Biochemist: The target is a DUF1566 domain-containing protein from an unclassified Sulfurovum.

Target sequence: MKKIVLVPLSLFFFTVFANGEWLNPSEQICTQNYGKVTEAGCKSNWYSAKKICSASDARLPSMDEFKELISSCGGNAKSFKSNKNNAQYQSCYKEKSLHALGDYWSETFYSVRLASPWIVNLESGYKNDYANGSSNYVTCVR

Starting minibinder: MRRRRRRIYSMEELEELVDEELEEVEEEELQSLYEFVMDAIEEQAKKKGMSADELNKLQSEQVKKIIKKFVEIHQ

The two are predicted to dock like this:
């Protein structure tokens, strides 16, 4: 009588929050997709920012991904005001991020009816933008 | 699998298509509509050699029109 070896199946449902790799688009991809290269990085409107990240084999970060970055640095993802005066957070996000100081596009809409995505300033907090004519910094997640 | 995505739309044709779509589009579909419109405008910009500033202005104007029409239809 052969004994069947029971291979234990994992009892865990695999639920992993994907912490994507953060990357800044190259200058070539930036300019080829209607972005403008500055000393502090690539700037564009929101729609071009989506295409810039797609051309980088990546995507715009979600608000959840920005909040996770804040939390991973010991910040409060619900209130940037307390984060601005948090020296550990301020040092951490600047060290982890190769990004310029400034406003970054997210992929998350504040209001689809207003075509208004969220923008993140890691120092001063969240804000929205009316229409995609504004120019903000582009960083991507893969 | 039609070849609609390769068709170049005049701005007038694009606005007519959007007006028809807005009658049936749900709020969840607005982002897809914006992206379609933005792609169509970018194709025109490539053919005409528009600057990034000209493209931004045209895209922003069209999105504002879409928002206004959607709100008027779906109040």
């Amino acid at each position: 009588m052969k004994k069947i070896v029971l291979v234990p199946l994992s009892l865990f449902f695999f639920t992993v929050f994907a912490n994507g790799e953060w990357l800044n688009p190259s200058e070539q991809i930036c300019t080829q997709n209607y972005g403008k290269v500055t000393e502090a990085g690539c700037k564009s409107n929101w729609y071009s920012a989506k295409k810039i990240c797609s051309a980088s084999d990546a995507r715009l970060p979600s608000m959840d991904e920005f909040k996770e970055l804040i939390s991973s640095c010991g910040g409060n993802a619900k209130s940037f005001k307390s984060n601005k005066n948090n020296a550990q957070y301020q040092s951490c996000y600047k060290e982890k991020s190769l990004h310029a100081l400034g406003d970054y596009w997210s992929e998350t809409f504040y209001s689809v009816r207003l075509a208004s995505p969220w923008i993140v300033n890691l120092e001063s907090g969240y804000k929205n933008d009316y229409a995609n004519g504004s120019s903000n910094y582009v960083t991507c997640v893969r | 699998m039609r070849r609609r995505r390769r068709r170049i739309y005049s701005m007038e044709e694009l606005e007519e298509l959007v007006d028809e779509e807005l009658e049936e589009v749900e709020e969840e579909e607005l982002q897809s509509l914006y992206e379609f419109v933005m792609d169509a405008i970018e194709e025109q910009a490539k053919k005409k050699g528009m600057s990034a500033d000209e493209l931004n202005k045209l895209q922003s104007e069209q999105v504002k029109k879409i928002i206004k029409k959607f709100v008027e239809i779906h109040q």

Structural biologist: All structures and effects on binding here are computed rather than measured.

Biochemist: The first variant is E27D+H74L. Binder Glu27 forms a salt bridge with target Arg113, which binder His74 grazes. What happens?

Structural biologist: The pair is expected to reduce affinity. No reliable pose emerges, so I can only suggest that the shorter aspartate reaches the arginine less easily.

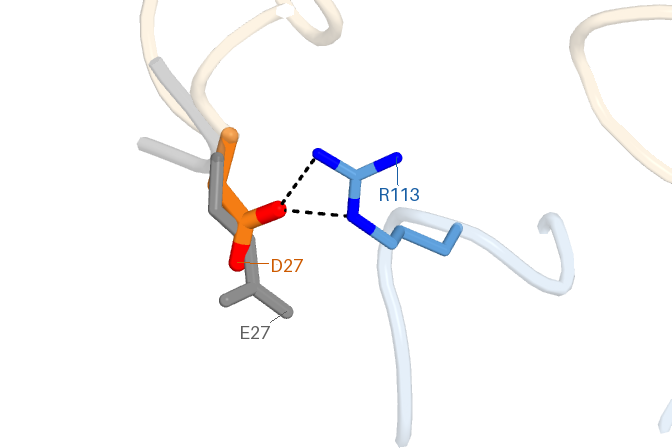
E27D beside target Arg113, with the old side chain gray, the new one orange and target residues blue. Each close-up shows one of several predicted models, with close polar atoms joined by dashes; a bond that most other predictions lack is treated as absent in the text.

Biochemist: What about E42L+M50Q? Glu42 lies against target Tyr34 and pairs with Lys51, while Met50 brushes that tyrosine.

Structural biologist: The modelled interaction gets weaker, and the binder's placement is uncertain. Leucine cannot form the salt bridge, which may contribute.

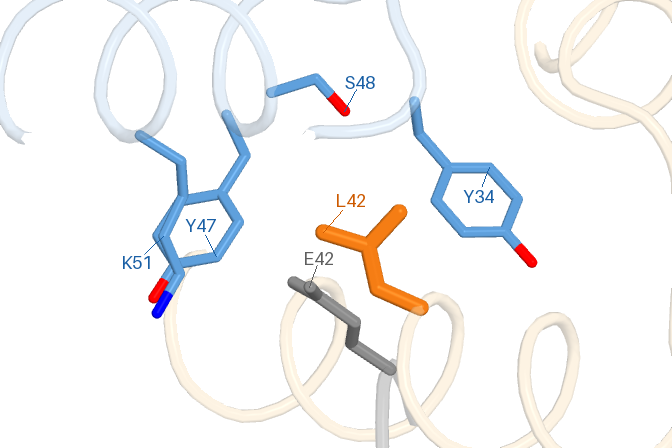
E42L with target Tyr34, Tyr47, Ser48 and Lys51.

Biochemist: And D39L+H74E? Asp39 bonds to target Tyr47 and Lys51; His74 skims target Arg113.

Structural biologist: This is predicted to be deleterious, again without a dependable pose. Leucine can replace neither the aspartate's hydrogen bond nor its salt bridge. The starting sequence remains the working design.

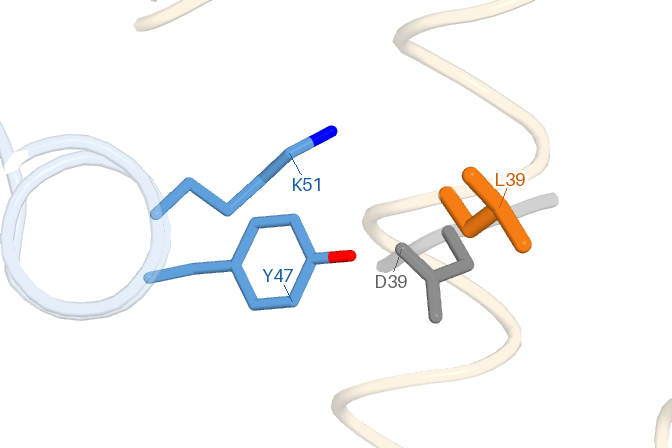
D39L with target Tyr47 and Lys51.

Biochemist: Next is Q31L+V71D. Gln31 rests on target Phe109, and Val71 has no consistent partner.

Structural biologist: These are expected to enhance affinity, and both enter the working design. Leu31 offers Phe109 a nonpolar surface, while Asp71 takes over the Arg113 salt bridge from Glu27. Binder Tyr34 also gains a hydrogen bond to Arg113's backbone. Either substitution could be responsible.

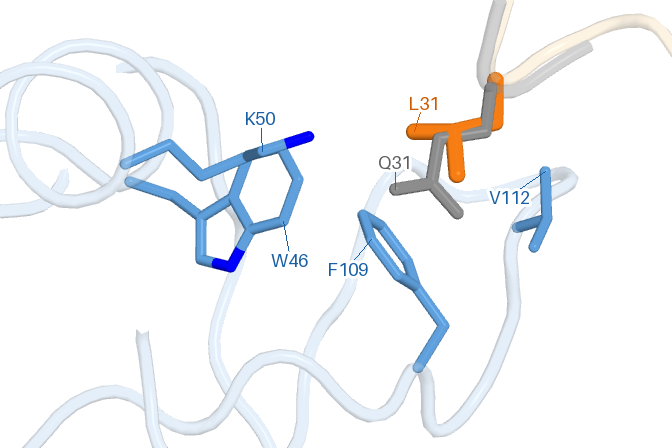
Q31L with target Trp46, Lys50, Phe109 and Val112.

Biochemist: In helix 3, Asn56 hydrogen-bonds to target Asn45, and Ser60 contacts target Asn132. How does N56D+S60K fare?

Structural biologist: The modelled interaction gets much weaker. Asp56 keeps the hydrogen bond but loses the packing, Lys60 only grazes target Gly133 and Ser134, and binder Tyr34 loses its bond to Arg113. New charges may suit this uncharged patch poorly.

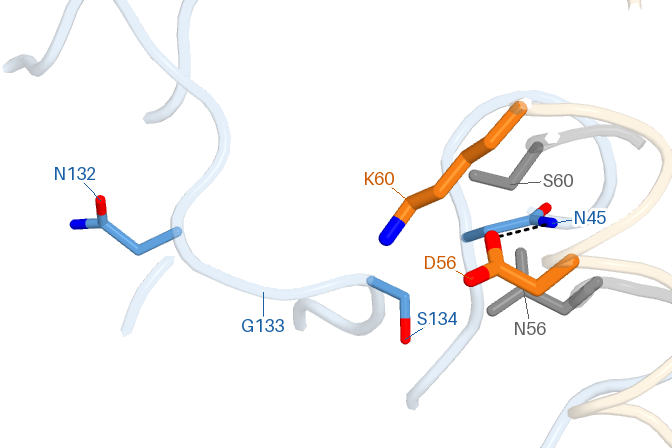
N56D+S60K with target Asn45, Asn132, Gly133 and Ser134.

Biochemist: Take V63S+F70E. Val63 sits against target Asn132, and Phe70 against target Arg113.

Structural biologist: Affinity is expected to fall. Ser63 has no lasting contact, and although Glu70 still touches Arg113, it forms no salt bridge. Binder residues 30, 31 and 34 lose contacts too, so the nonpolar side chains probably help seat both helices.

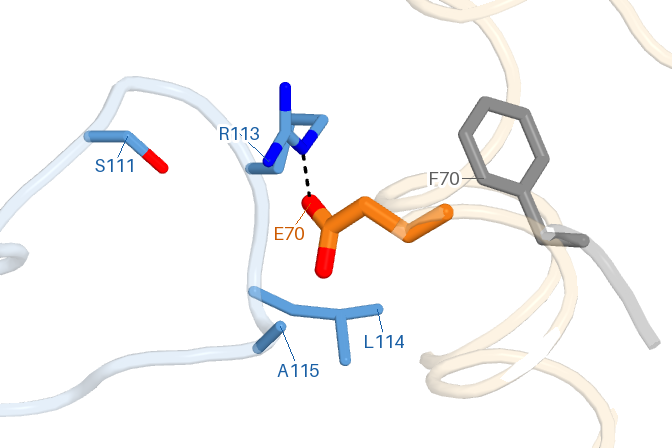
F70E with target Ser111, Arg113, Leu114 and Ala115, the old binder overlaid on the new pose.

Biochemist: What of V63L+I67V? Val63 meets target Asn132, and Ile67 meets target Leu114.

Structural biologist: This is predicted to be beneficial, and the working design takes both. The partners stay the same, so the contacts offer little explanation. Enlarging one aliphatic side chain while trimming its neighbour may improve the fit.

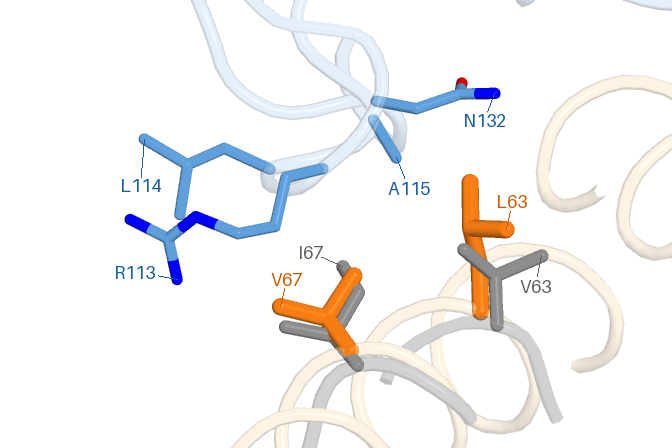
V63L+I67V with target Arg113, Leu114, Ala115 and Asn132.

Biochemist: Now Y34F+N56Q. Binder Tyr34 hydrogen-bonds to the backbone of target Val112 and Arg113 and leans on Val112 and Ala115. Asn56 bonds to target Asn45.

Structural biologist: Expected affinity drops sharply. Phe34, lacking the hydroxyl, loses both backbone bonds and retains only Ala115. Gln56 shifts its hydrogen bond to the backbone of the target's own Tyr34. The missing hydroxyl is a plausible cause, though it is not isolated.

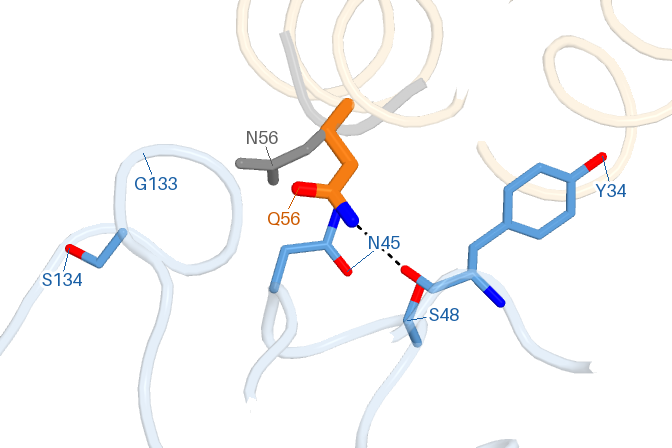
N56Q with target Tyr34, Asn45, Ser48, Gly133 and Ser134.

Biochemist: How about L30Q+D39M? Leu30 lies along target Arg113, and Asp39 holds target Tyr47 and Lys51.

Structural biologist: The prediction is deleterious. Gln30 adds a hydrogen bond to Arg113's backbone, but Met39 merely brushes Tyr47. The new bond probably cannot repay the loss of the aspartate's polar contacts.

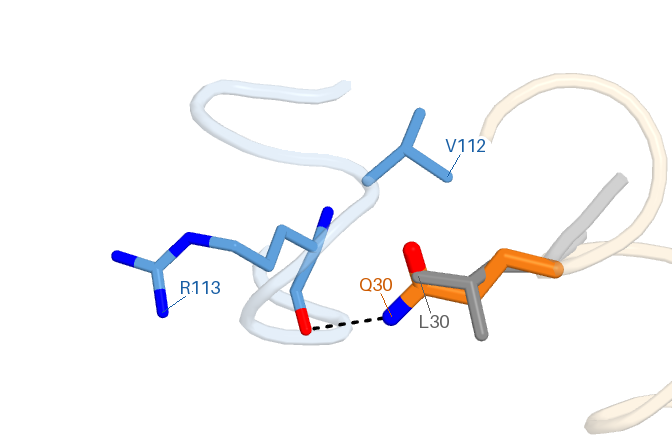
L30Q with target Val112 and Arg113.

Biochemist: Y34R+D39P changes the binder tyrosine at the target's Val112 loop and the aspartate facing Tyr47 and Lys51. The result?

Structural biologist: A far weaker modelled interaction. Arg34 keeps the backbone bond to Val112 but not to Arg113, Pro39 has no steady partner, and binder Val67 and Phe70 lose their packing. Proline may also distort helix 2.

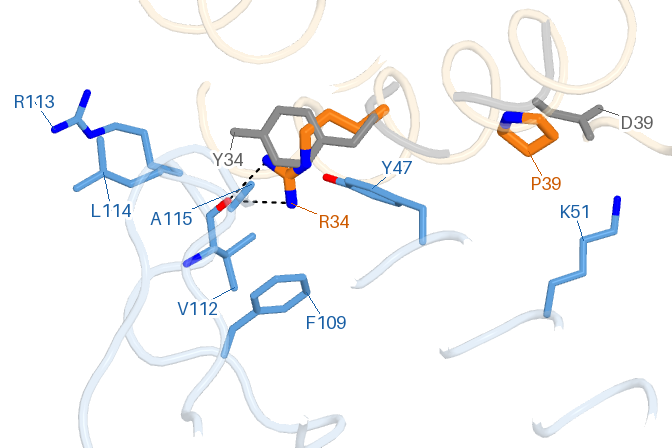
Y34R+D39P with target Tyr47, Lys51, Phe109 and residues 112 to 115.

Biochemist: And Y34W+S51V? Binder Tyr34 bonds to that loop's backbone, while Ser51 lightly contacts target Tyr34.

Structural biologist: It is predicted to be strongly deleterious. Trp34 covers target Val112, Arg113 and Ala115 but makes neither hydrogen bond, and Val51 loses touch. Together with the other replacements, this suggests the site needs a ring with a well-placed hydroxyl.

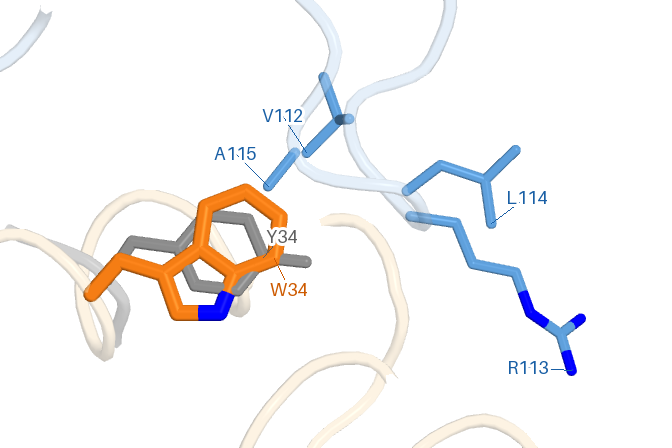
Y34W with target Val112, Arg113, Leu114 and Ala115.

Biochemist: Consider L31F+S60R. In the working design, Leu31 contacts target Trp46 and Phe109, and Ser60 contacts target Gly133.

Structural biologist: These are expected to reduce affinity greatly. Both retain their partners, while binder Tyr34 loses its packing against Val112. Extra bulk might shift the binder, but the contacts do not explain so large an effect.

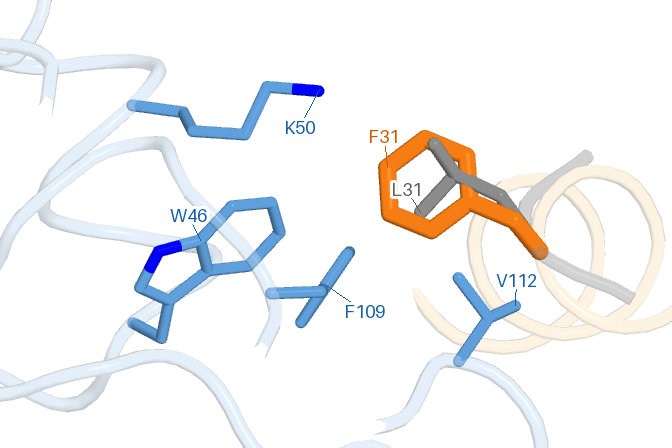
L31F with target Trp46, Lys50, Phe109 and Val112.

Biochemist: Then comes E43Q+K46R. Glu43 has no regular partner; Lys46 rests against target Tyr34 and shares a backbone hydrogen bond with it.

Structural biologist: The modelled interaction gets stronger, so both join the working design. Arg46 preserves those contacts and adds a hydrogen bond to target Gln32's backbone, which suits its guanidinium group. Gln43 still lacks a partner, though removing a charge could also matter.

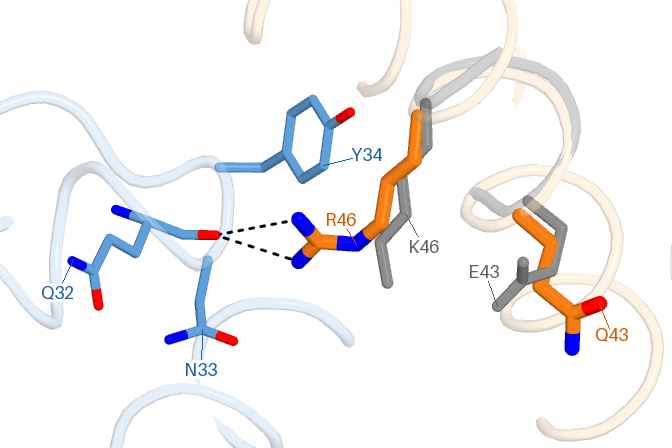
E43Q+K46R with target Gln32, Asn33 and Tyr34.

Biochemist: What about S60T+L63Y? Ser60 now skims target Asn132 and Gly133, and Leu63 skims Ala115, Ala131 and Asn132.

Structural biologist: The pair is predicted to be highly deleterious. Thr60 makes no stable contact. Tyr63 bonds to the backbone of target Leu114 and Ala115, but binder Tyr34 loses its hold on Val112. The new ring may disturb the existing anchor.

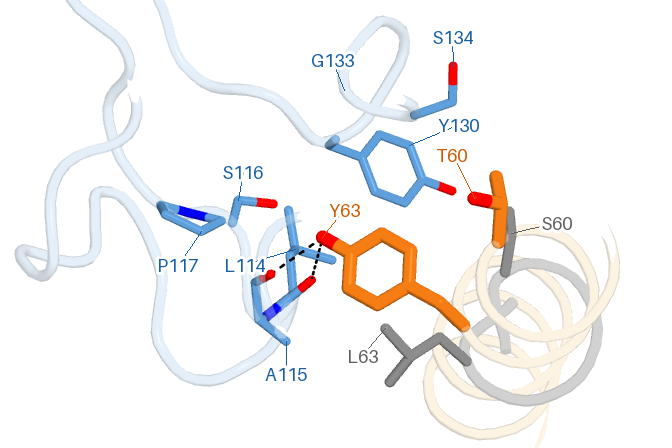
S60T+L63Y with target Leu114, Ala115, Tyr130, Gly133 and Ser134.

Biochemist: In L31G+L55K, the original leucines touch target Trp46 and Phe109, and target Tyr34, respectively. What follows?

Structural biologist: Lower expected affinity. Lys55 stays on the tyrosine and gains a hydrogen bond to target Ser48, but Gly31 leaves both aromatic rings. Lost packing and glycine's poor helix propensity may outweigh that gain.

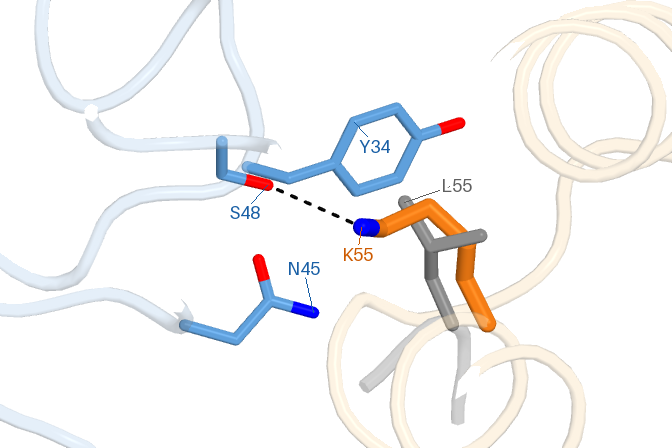
L55K with target Tyr34, Asn45 and Ser48.

Biochemist: And L30A+L31Y? Leu30 contacts target Arg113, and Leu31 the Trp46 and Phe109 pair.

Structural biologist: The modelled interaction weakens considerably. Ala30 no longer reaches the target, Tyr31 keeps only Phe109, and binder Tyr34 detaches from Val112. The two leucines seem to help position that tyrosine.

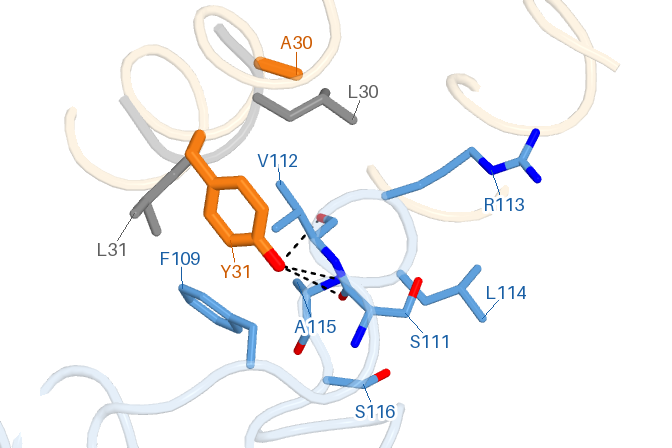
L30A+L31Y with target Phe109 and residues 111 to 116.

Biochemist: Next, L63F+D71S. Leu63 lightly meets target Ala115, Ala131 and Asn132, while Asp71 pairs with target Arg113.

Structural biologist: This is expected to reduce affinity. Phe63 packs more fully against Ala115 and Asn132, but Ser71 cannot keep the salt bridge, and Asn56 loses its packing with target Asn45. The missing charge, the larger ring or both may be responsible.

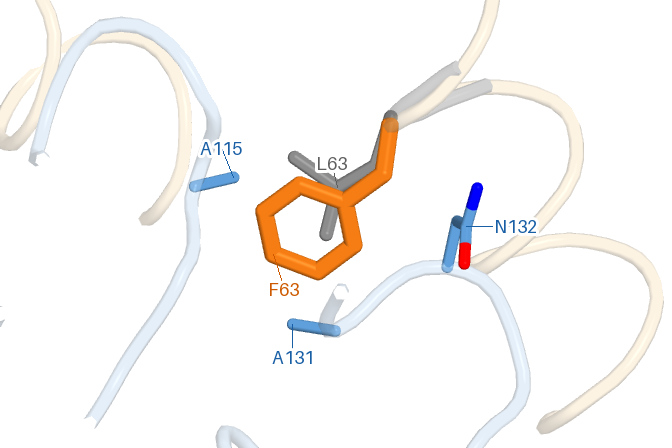
L63F with target Ala115, Ala131 and Asn132.

Biochemist: What does E42N+L55E do? Both original residues contact target Tyr34, and Glu42 also pairs with target Lys51.

Structural biologist: It is predicted to be severely deleterious, with no trustworthy pose to inspect. Plausibly, losing a salt bridge compounds the cost of putting a carboxylate where leucine covered an aromatic ring.

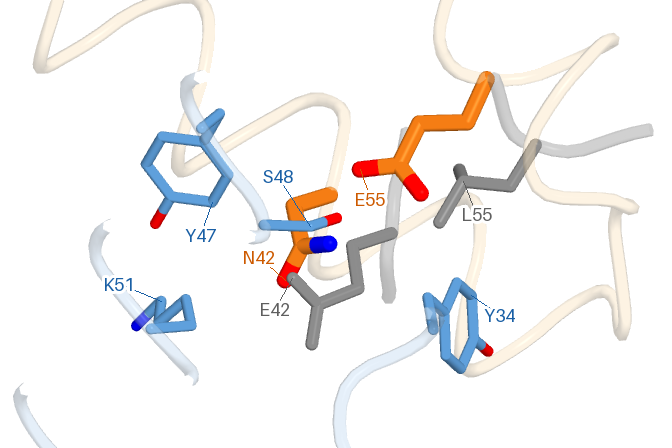
E42N+L55E with target Tyr34, Tyr47, Ser48 and Lys51.

Biochemist: Which design comes out best overall?

Structural biologist: The one carrying Q31L+E43Q+K46R+V63L+I67V+V71D. Its interface is confidently modelled, and its predicted binding is far stronger than the starting design's.

Final sequence: MRRRRRRIYSMEELEELVDEELEEVEEEELLSLYEFVMDAIEQQARKKGMSADELNKLQSEQLKKIVKKFDEIHQ

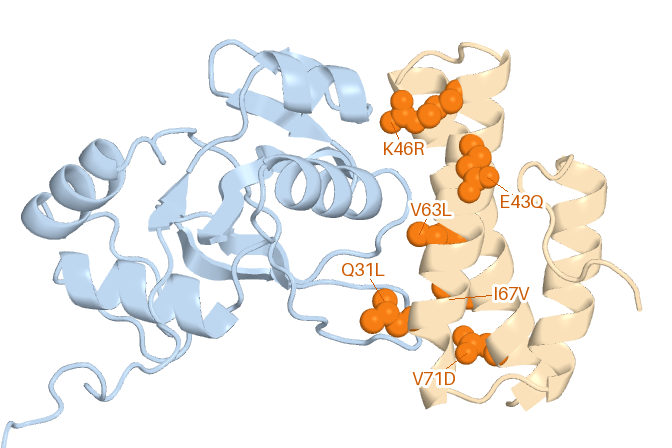
The final complex, with the target pale blue, the binder pale orange and side chains differing from the start as orange spheres.

Biochemist: So what does this target want from a binder?

Structural biologist: Substitutions came in pairs, so individual preferences are inferences. The predictions favor tyrosine at binder position 34, bonding to the backbone of target Val112 and Arg113. Around it they favor leucines at 30 and 31, medium aliphatic residues at 63 and 67, and Phe70 against target Arg113.

They also favor acidic side chains facing the target's positive charges: Asp39 and Glu42 at Lys51, and Asp71 at Arg113. Glu35 and Asp53 pair with target Lys50 and Lys36, though neither is varied. Binder Arg46 and Leu55 flank target Tyr34, Asn56 bonds to target Asn45, and position 60 fares best as serine.

The predictions argue against replacing binder Tyr34, removing those acids, placing aromatic rings at 31 or 63, or charging position 55. A new hydrogen bond is unlikely to help if it comes at the expense of these established contacts.